# Fitting a minibinder to a GyrI-like domain

Aromatic and aliphatic side chains share this site with histidines and arginines, so a binder must cover greasy surface without stranding polar groups away from water. The target is a GyrI-like domain-containing protein from Derxia, possibly one domain of it, and the binder has 66 residues. All structures and outcomes here are computational predictions, and nothing is measured in an experiment.

Target: METVPEVVRHPGFTAFGLAVRTSPDIEALPARARIGEVWRQFHLRALPFHLRANGENGRIVAVRHDFENGGIGAFTATVGVQLRRAYRLPDGLVEVRVSAGEYLRFSHRGQGALALARLWREATEFFKHPRHPLAFRFERAYTAEFECYGKADRSELYIAVKRKLGVPV

Starting binder: LLEGIEISDLPRPDDEVRARPADPATVEVTADGRVVARFAAEVLRREGITAEQVAAYMRHAASLYR

Predicted structure:
């Protein structure tokens, strides 16, 4: 079954969590990859429970942001919980603000690392080897890209985009 | 921070994860019989979290940190 991304206007949000600076080259090496360890610490420290105790049952998100040199340089990955405010935070957590705007949403049945890896591969191929009309009309904005979970049996990946303009007014 | 949540390990992806009462005050999470977490029943009740949701959380955590 072929995944077709949807154009969505996302209102933006704030999240709090653990962050790490990394890059595509680092993440491609399993022995050096950093994002998995952030997830491990996020769960071992029971951070979703502590963060949700701030009064909101926010969803767990993983946000990539602060990109350098488009998609080939360093970026920050933050694993956290969507909350408008956090009155108390464990030490070492950061706030990330995800901008409102247009996103392409990729989704699949299933959850966990394999489902997310599939979504990232599909999103990468979607833009790198464009075949769908949307891939000709949109380009990655490199402002924010985030994973989140919809229903229990689905995973979603949001890629910030901007429209390719033909001619300025 | 919440008291009464102790996660000592994460399940492996293939582990059978269960959460069940171990005594009146504690819910234990096991992964193929190995205890990987303990949750105070009072905290779960106060936060509106069921044992099934705890088990689902631990399964999800196991699947994400590779």
């Amino acid at each position: 079954m072929e995944t077709v991304p949807e154009v969505v206007r996302h209102p933006g949000f704030t999240a709090f969590g653990l962050a790490v600076r990394t890059s595509p080259d680092i993440e491609a090496l399993p022995a050096r990859a950093r994002i998995g360890e952030v997830w491990r610490q996020f769960h071992l420290r029971a951070l979703p429970f502590h963060l949700r105790a701030n009064g909101e049952n926010g969803r767990i998100v993983a946000v990539r942001h602060d990109f350098e040199n488009g998609g080939i340089g360093a970026f920050t990955a933050t694993v956290g919980v969507q909350l408008r405010r956090a009155y108390r935070l464990p030490d070492g957590l950061v706030e990330v603000r995800v901008s409102a705007g247009e996103y392409l949403r990729f989704s699949h049945r299933g959850q966990g690392a394999l489902a997310l890896a599939r979504l990232w591969r599909e999103a990468t191929e979607f833009f790198k080897h464009p075949r769908h009309p949307l891939a000709f009309r949109f380009e990655r904005a490199y402002t924010a890209e985030f994973e989140c979970y919809g229903k229990a049996d689905r995973s979603e990946l949001y890629i910030a985009v901007k429209r390719k303009l033909g001619v300025p007014v | 921070l919440l008291e009464g949540i102790e996660i000592s390990d994460l399940p492996r992806p293939d582990d059978e994860v269960r959460a069940r009462p171990a005594d009146p005050a504690t819910v234990e999470v096991t992964a193929d019989g190995r205890v990987v977490a303990r949750f105070a029943a009072e905290v779960l009740r106060r936060e509106g979290i069921t044992a099934e949701q705890v088990a689902a959380y631990m399964r999800h955590a196991a699947s994400l940190y590779r």

Each mutant carries two replacements in the binder and is compared with the incumbent, the best design so far.

## The two ends of the binder

The first mutant, L2H with A61Q, scores far below the starting design. Binder Leu2 hydrogen-bonds through its backbone to target His50 and rests on Ala53, while Ala61 in helix 2 lies against target His43. Both replacements bring polar groups to packed surfaces, a plausible cost, but the mutant has no reliable pose to inspect.

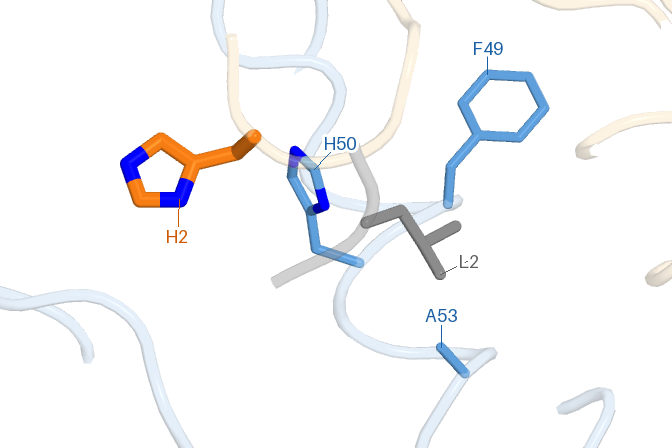
L2H, overlaid on the incumbent's pose near target Phe49, His50 and Ala53, with the old side chain gray, the new one orange and target residues blue. These views use one predicted model apiece and draw its polar contacts as dashes; the description keeps to bonds found in a majority of the models.

With I7L and Y65N, predicted binding is weaker. Ile7, in the binder's first strand, covers target Leu44 and Ala46, and Tyr65 leans on target Arg40. Moving a branch point or losing a ring could loosen these contacts, though the mutant's placement is uncertain.

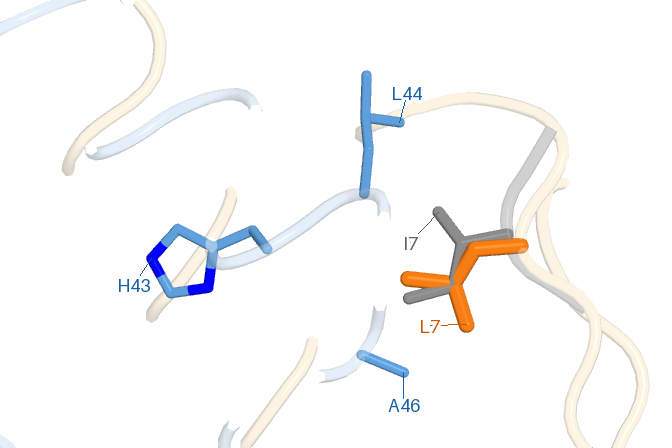
I7L beside target His43, Leu44 and Ala46.

## Helix 2 and the N-terminal loop

Y57V with S63T improves the modelled interface greatly and becomes the incumbent. Binder Val57 gives up the tyrosine's packing and hydrogen bond with target His43 but keeps Pro48 and Phe49. Thr63 retains a backbone hydrogen bond to target Ala113 and adds contact with Gly112. Binder Val54 now reaches target Phe49, and binder His60 reaches Trp39, suggesting that the helix settles better without the bulky ring.

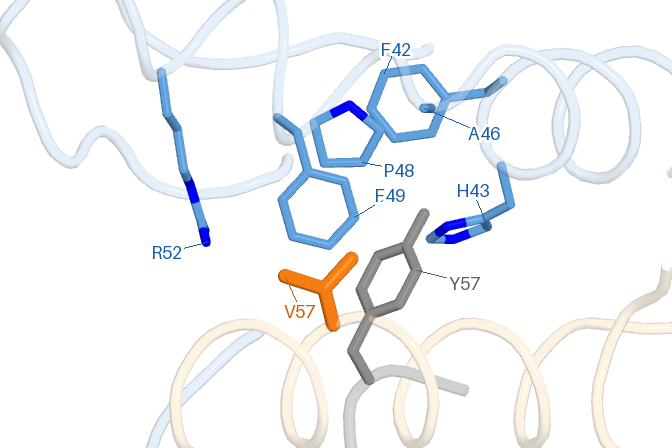
Y57V among target His43, Pro48, Phe49 and Arg52.

Predicted binding is much weaker for L2H with D9W. Binder Asp9 only grazes target Leu44, and Leu2 covers His50 and Ala53. No dependable pose emerges. Histidine at position 2 has now accompanied two losses, although never alone.

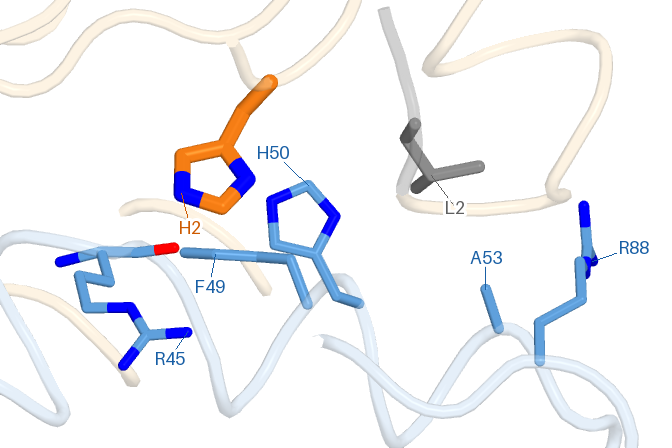
L2H, overlaid on the incumbent's pose near target His50, Ala53 and Arg88.

L1V with L64I scores above the incumbent and takes its place. Binder Val1 keeps target Pro90 but releases His50. Ile64 stays on target Trp39 and trades Gly112 for Tyr149. Its branched shape may suit those rings, but either replacement could supply the gain.

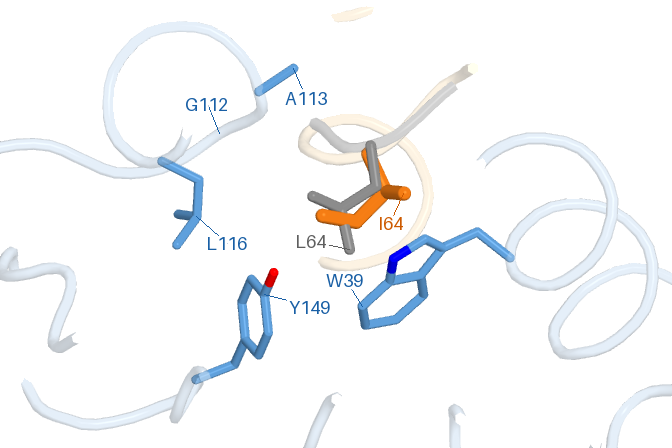
L64I near target Trp39, Gly112 and Tyr149.

## Around target His43 and the flanking loops

The modelled interface deteriorates sharply with L10T and H60N. Binder Leu10 spans target Arg40, His43 and Leu44. Binder His60 hydrogen-bonds to His43 and packs against target Trp39, Ile60 and Tyr149. The smaller replacements probably cover less of this surface, though the model cannot place the mutant with confidence.

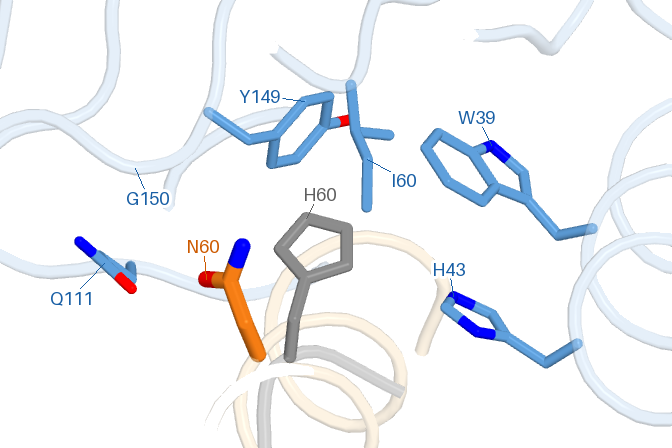
H60N, overlaid on the incumbent's pose among target Trp39, His43, Ile60 and Tyr149.

L10K with Y65R also scores far below the incumbent. Binder Tyr65 by now only brushes target Ala113, whereas Leu10 is well packed. Lysine there would bring positive charge near target Arg40, but repulsion remains a guess without a trustworthy pose.

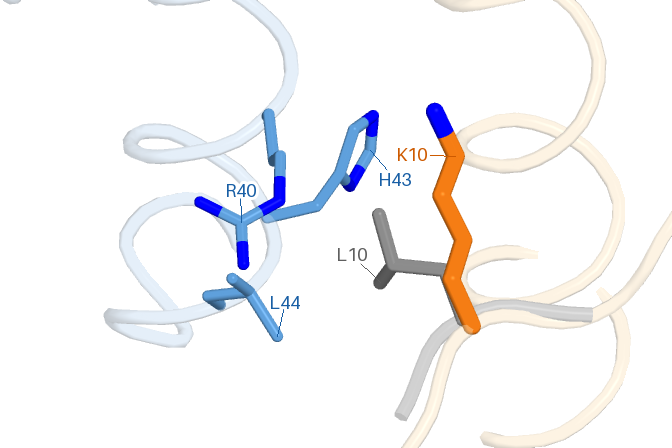
L10K, overlaid on the incumbent's pose beside target Arg40, His43 and Leu44.

For L2Q with G48E, predicted binding is weaker. Binder Gln2 loses the backbone hydrogen bond to target His50, and Val1 leaves Pro90, although binder Glu47 gains contact with Ala53. Binder position 48 makes no steady contact before or after. The N-terminus appears to loosen, a reminder that side-chain changes can disturb backbone bonds.

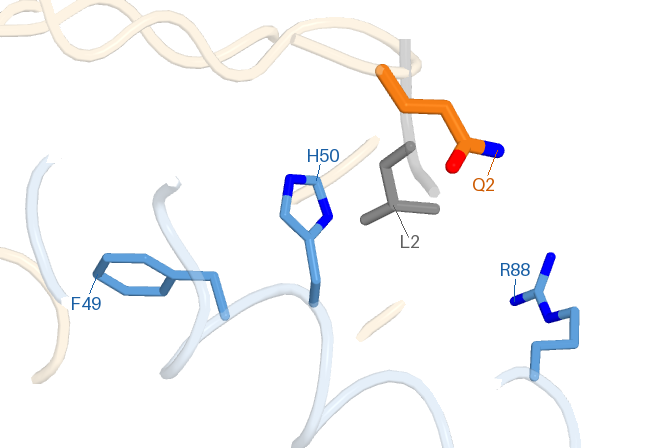
L2Q near target Phe49, His50 and Arg88.

Combining I5A and Y65F makes the modelled interface deteriorate badly, leaving no credible pose. Binder Ile5 only skims target Ala46, Phe49 and His50, and Tyr65 hardly meets Ala113. Such light contacts do not explain the loss; perhaps one of these residues supports the binder's own fold.

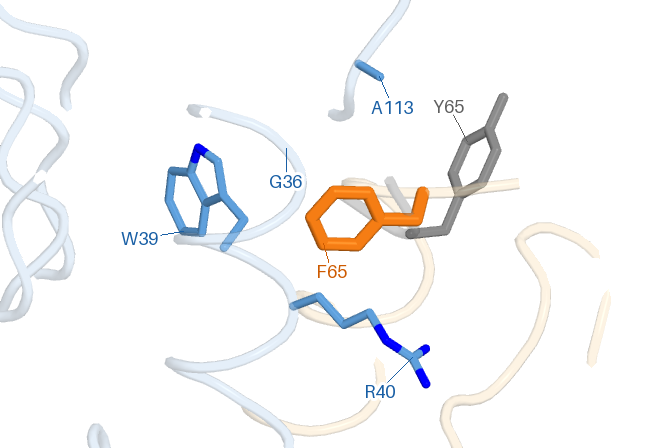
Y65F near target Gly36, Trp39, Arg40 and Ala113.

## The face against target Phe49

V1L with V57Y scores far below the incumbent. Binder Leu1 only brushes target Pro90, where valine packs. Tyr57 recovers its hydrogen bond to target His43, and binder Ile5 gains target Phe49, but Val54 loses it.

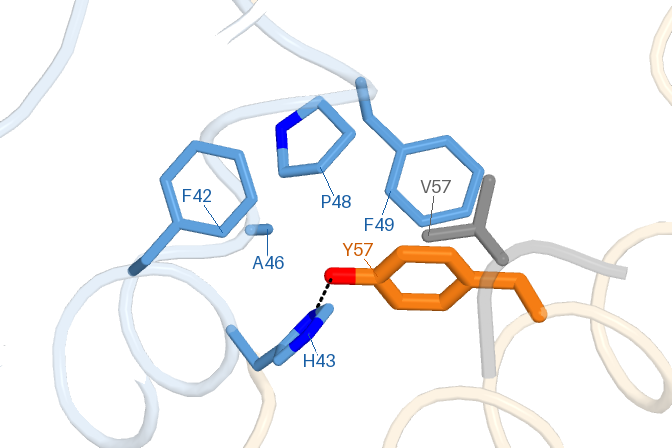
V57Y beside target His43, Ala46, Pro48 and Phe49.

Pairing V57Y with I64L likewise gives much weaker predicted binding. Binder Leu64 keeps target Trp39 and Tyr149, while the His43 bond returns and Ile5 again replaces Val54 on target Phe49. Tyrosine is common to both mutants and is the likeliest cause. An extra hydrogen bond need not repay a poorer fit.

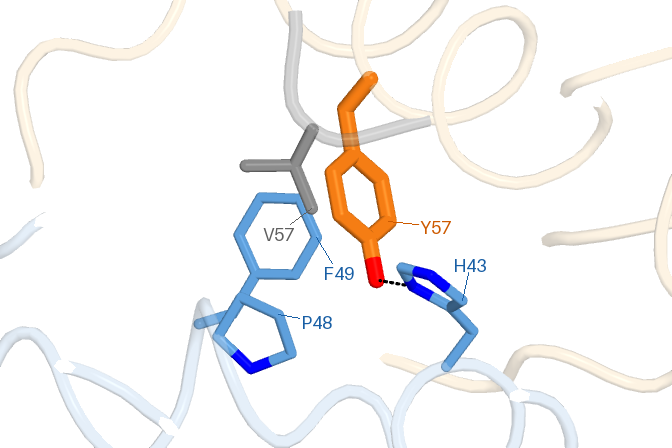
V57Y against target His43, Pro48 and Phe49.

With L10G and I49V, the modelled interface deteriorates severely. Glycine removes the binder side chain covering target Arg40, His43 and Leu44, and valine shortens the one lying on target Phe49 and Arg52. Lost packing is a reasonable inference, though the pose is unresolved.

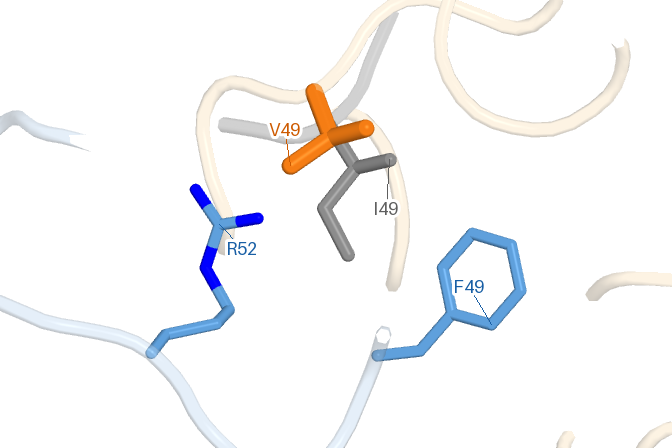
I49V, overlaid on the incumbent's pose near target Phe49 and Arg52.

## The length of helix 2 and the polar rim

A61Y with T63I scores far below the incumbent. Binder Tyr61 still meets target His43, but Ile63 lies on Gln111 and loses the backbone hydrogen bond to Ala113. The added bulk may push the end of the helix out of position.

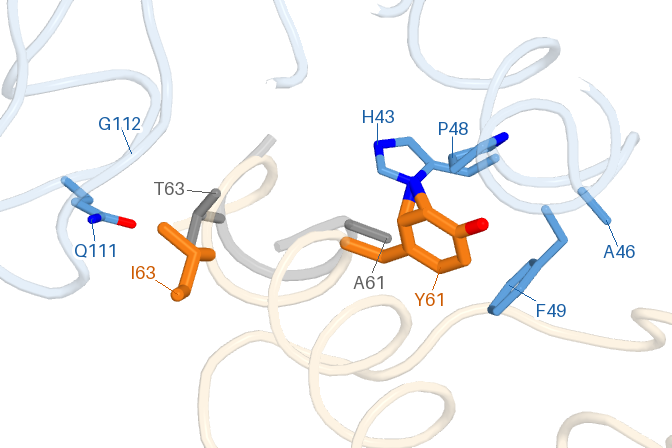
T63I and A61Y with target His43, Phe49, Gln111 and Gly112.

Predicted binding is stronger with A56E and T63S, and this mutant becomes the incumbent. Binder Ala56 has no steady contact, whereas Glu56 forms a salt bridge with target Arg52. Ser63 preserves the Ala113 bond. Elsewhere, binder Glu47 pairs with target Arg88, Gln53 hydrogen-bonds to target Asn57, and Ile5 packs on target Phe49. Charge pairing plausibly helps, though it is not tested alone.

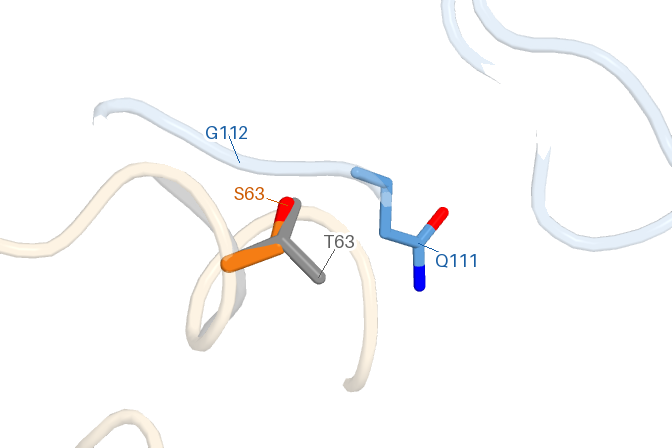
T63S beside target Gln111 and Gly112.

M58Y with R66W makes the modelled interface deteriorate markedly. Binder Tyr58 stays on target Phe49, Trp66 packs on Ala113 where arginine only grazes, and Ile64 gains Gly112. However, binder Ile5 and Ile49 both leave target Phe49, and Gln53 loses its hydrogen bond. The larger rings may displace these neighbours.

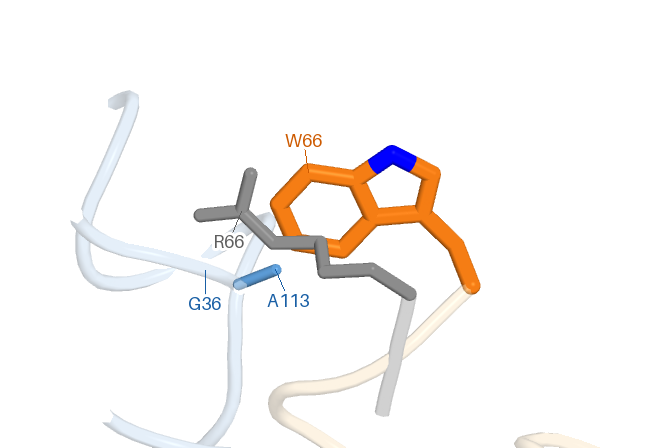
R66W near target Gly36 and Ala113.

D9E with E47D scores below the incumbent. Binder position 9 still only skims target Leu44. Asp47 rests on target Ala53 and loses the Arg88 salt bridge, perhaps because it is a methylene shorter than glutamate. Binder Leu2 also loses its His50 hydrogen bond and Ala53 contact, and Ile5 leaves target Phe49.

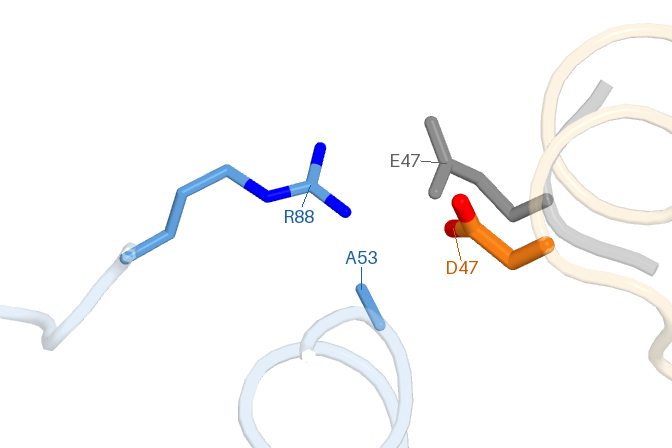
E47D near target Ala53 and Arg88.

## What this target wants

The best design is the incumbent left by A56E and T63S. It carries L1V, A56E, Y57V and L64I, with position 63 back to serine, and scores far above the start with a confidently modelled interface.

Final binder: VLEGIEISDLPRPDDEVRARPADPATVEVTADGRVVARFAAEVLRREGITAEQVAEVMRHAASIYR

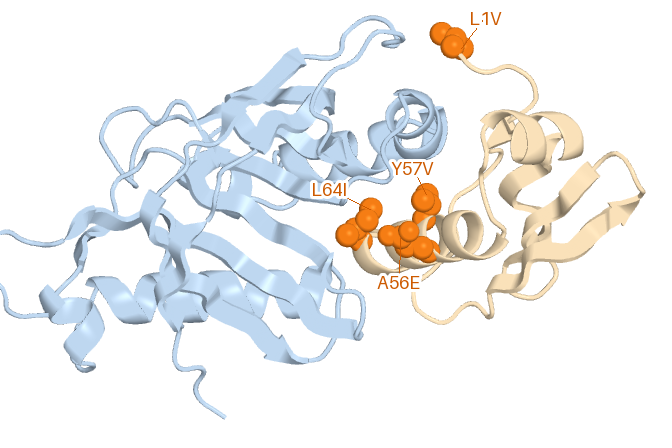
The final complex, with the target pale blue, the binder pale orange and side chains that differ from the start as orange spheres.

The predictions favor a close-fitting hydrophobic collar around target Phe49, made of binder Ile5, Phe39, Ile49, Val54, Val57 and Met58. The best-supported preference is valine over tyrosine at 57. Around target Trp39, His43 and Leu44, they favor aliphatic binder residues Ile7, Leu10 and Ile64, a small Ala61, and His60, which both packs and hydrogen-bonds.

At the edges, they favor binder Leu2 and a serine or threonine at 63, preserving backbone bonds to target His50 and Ala113, with glutamates at binder positions 47 and 56 reaching target Arg88 and Arg52. They disfavor polar replacements at 2, shrinking or charging position 10, and added bulk at 57, 58, 61 or 63. Because every replacement comes with a partner, each single-position preference remains an inference.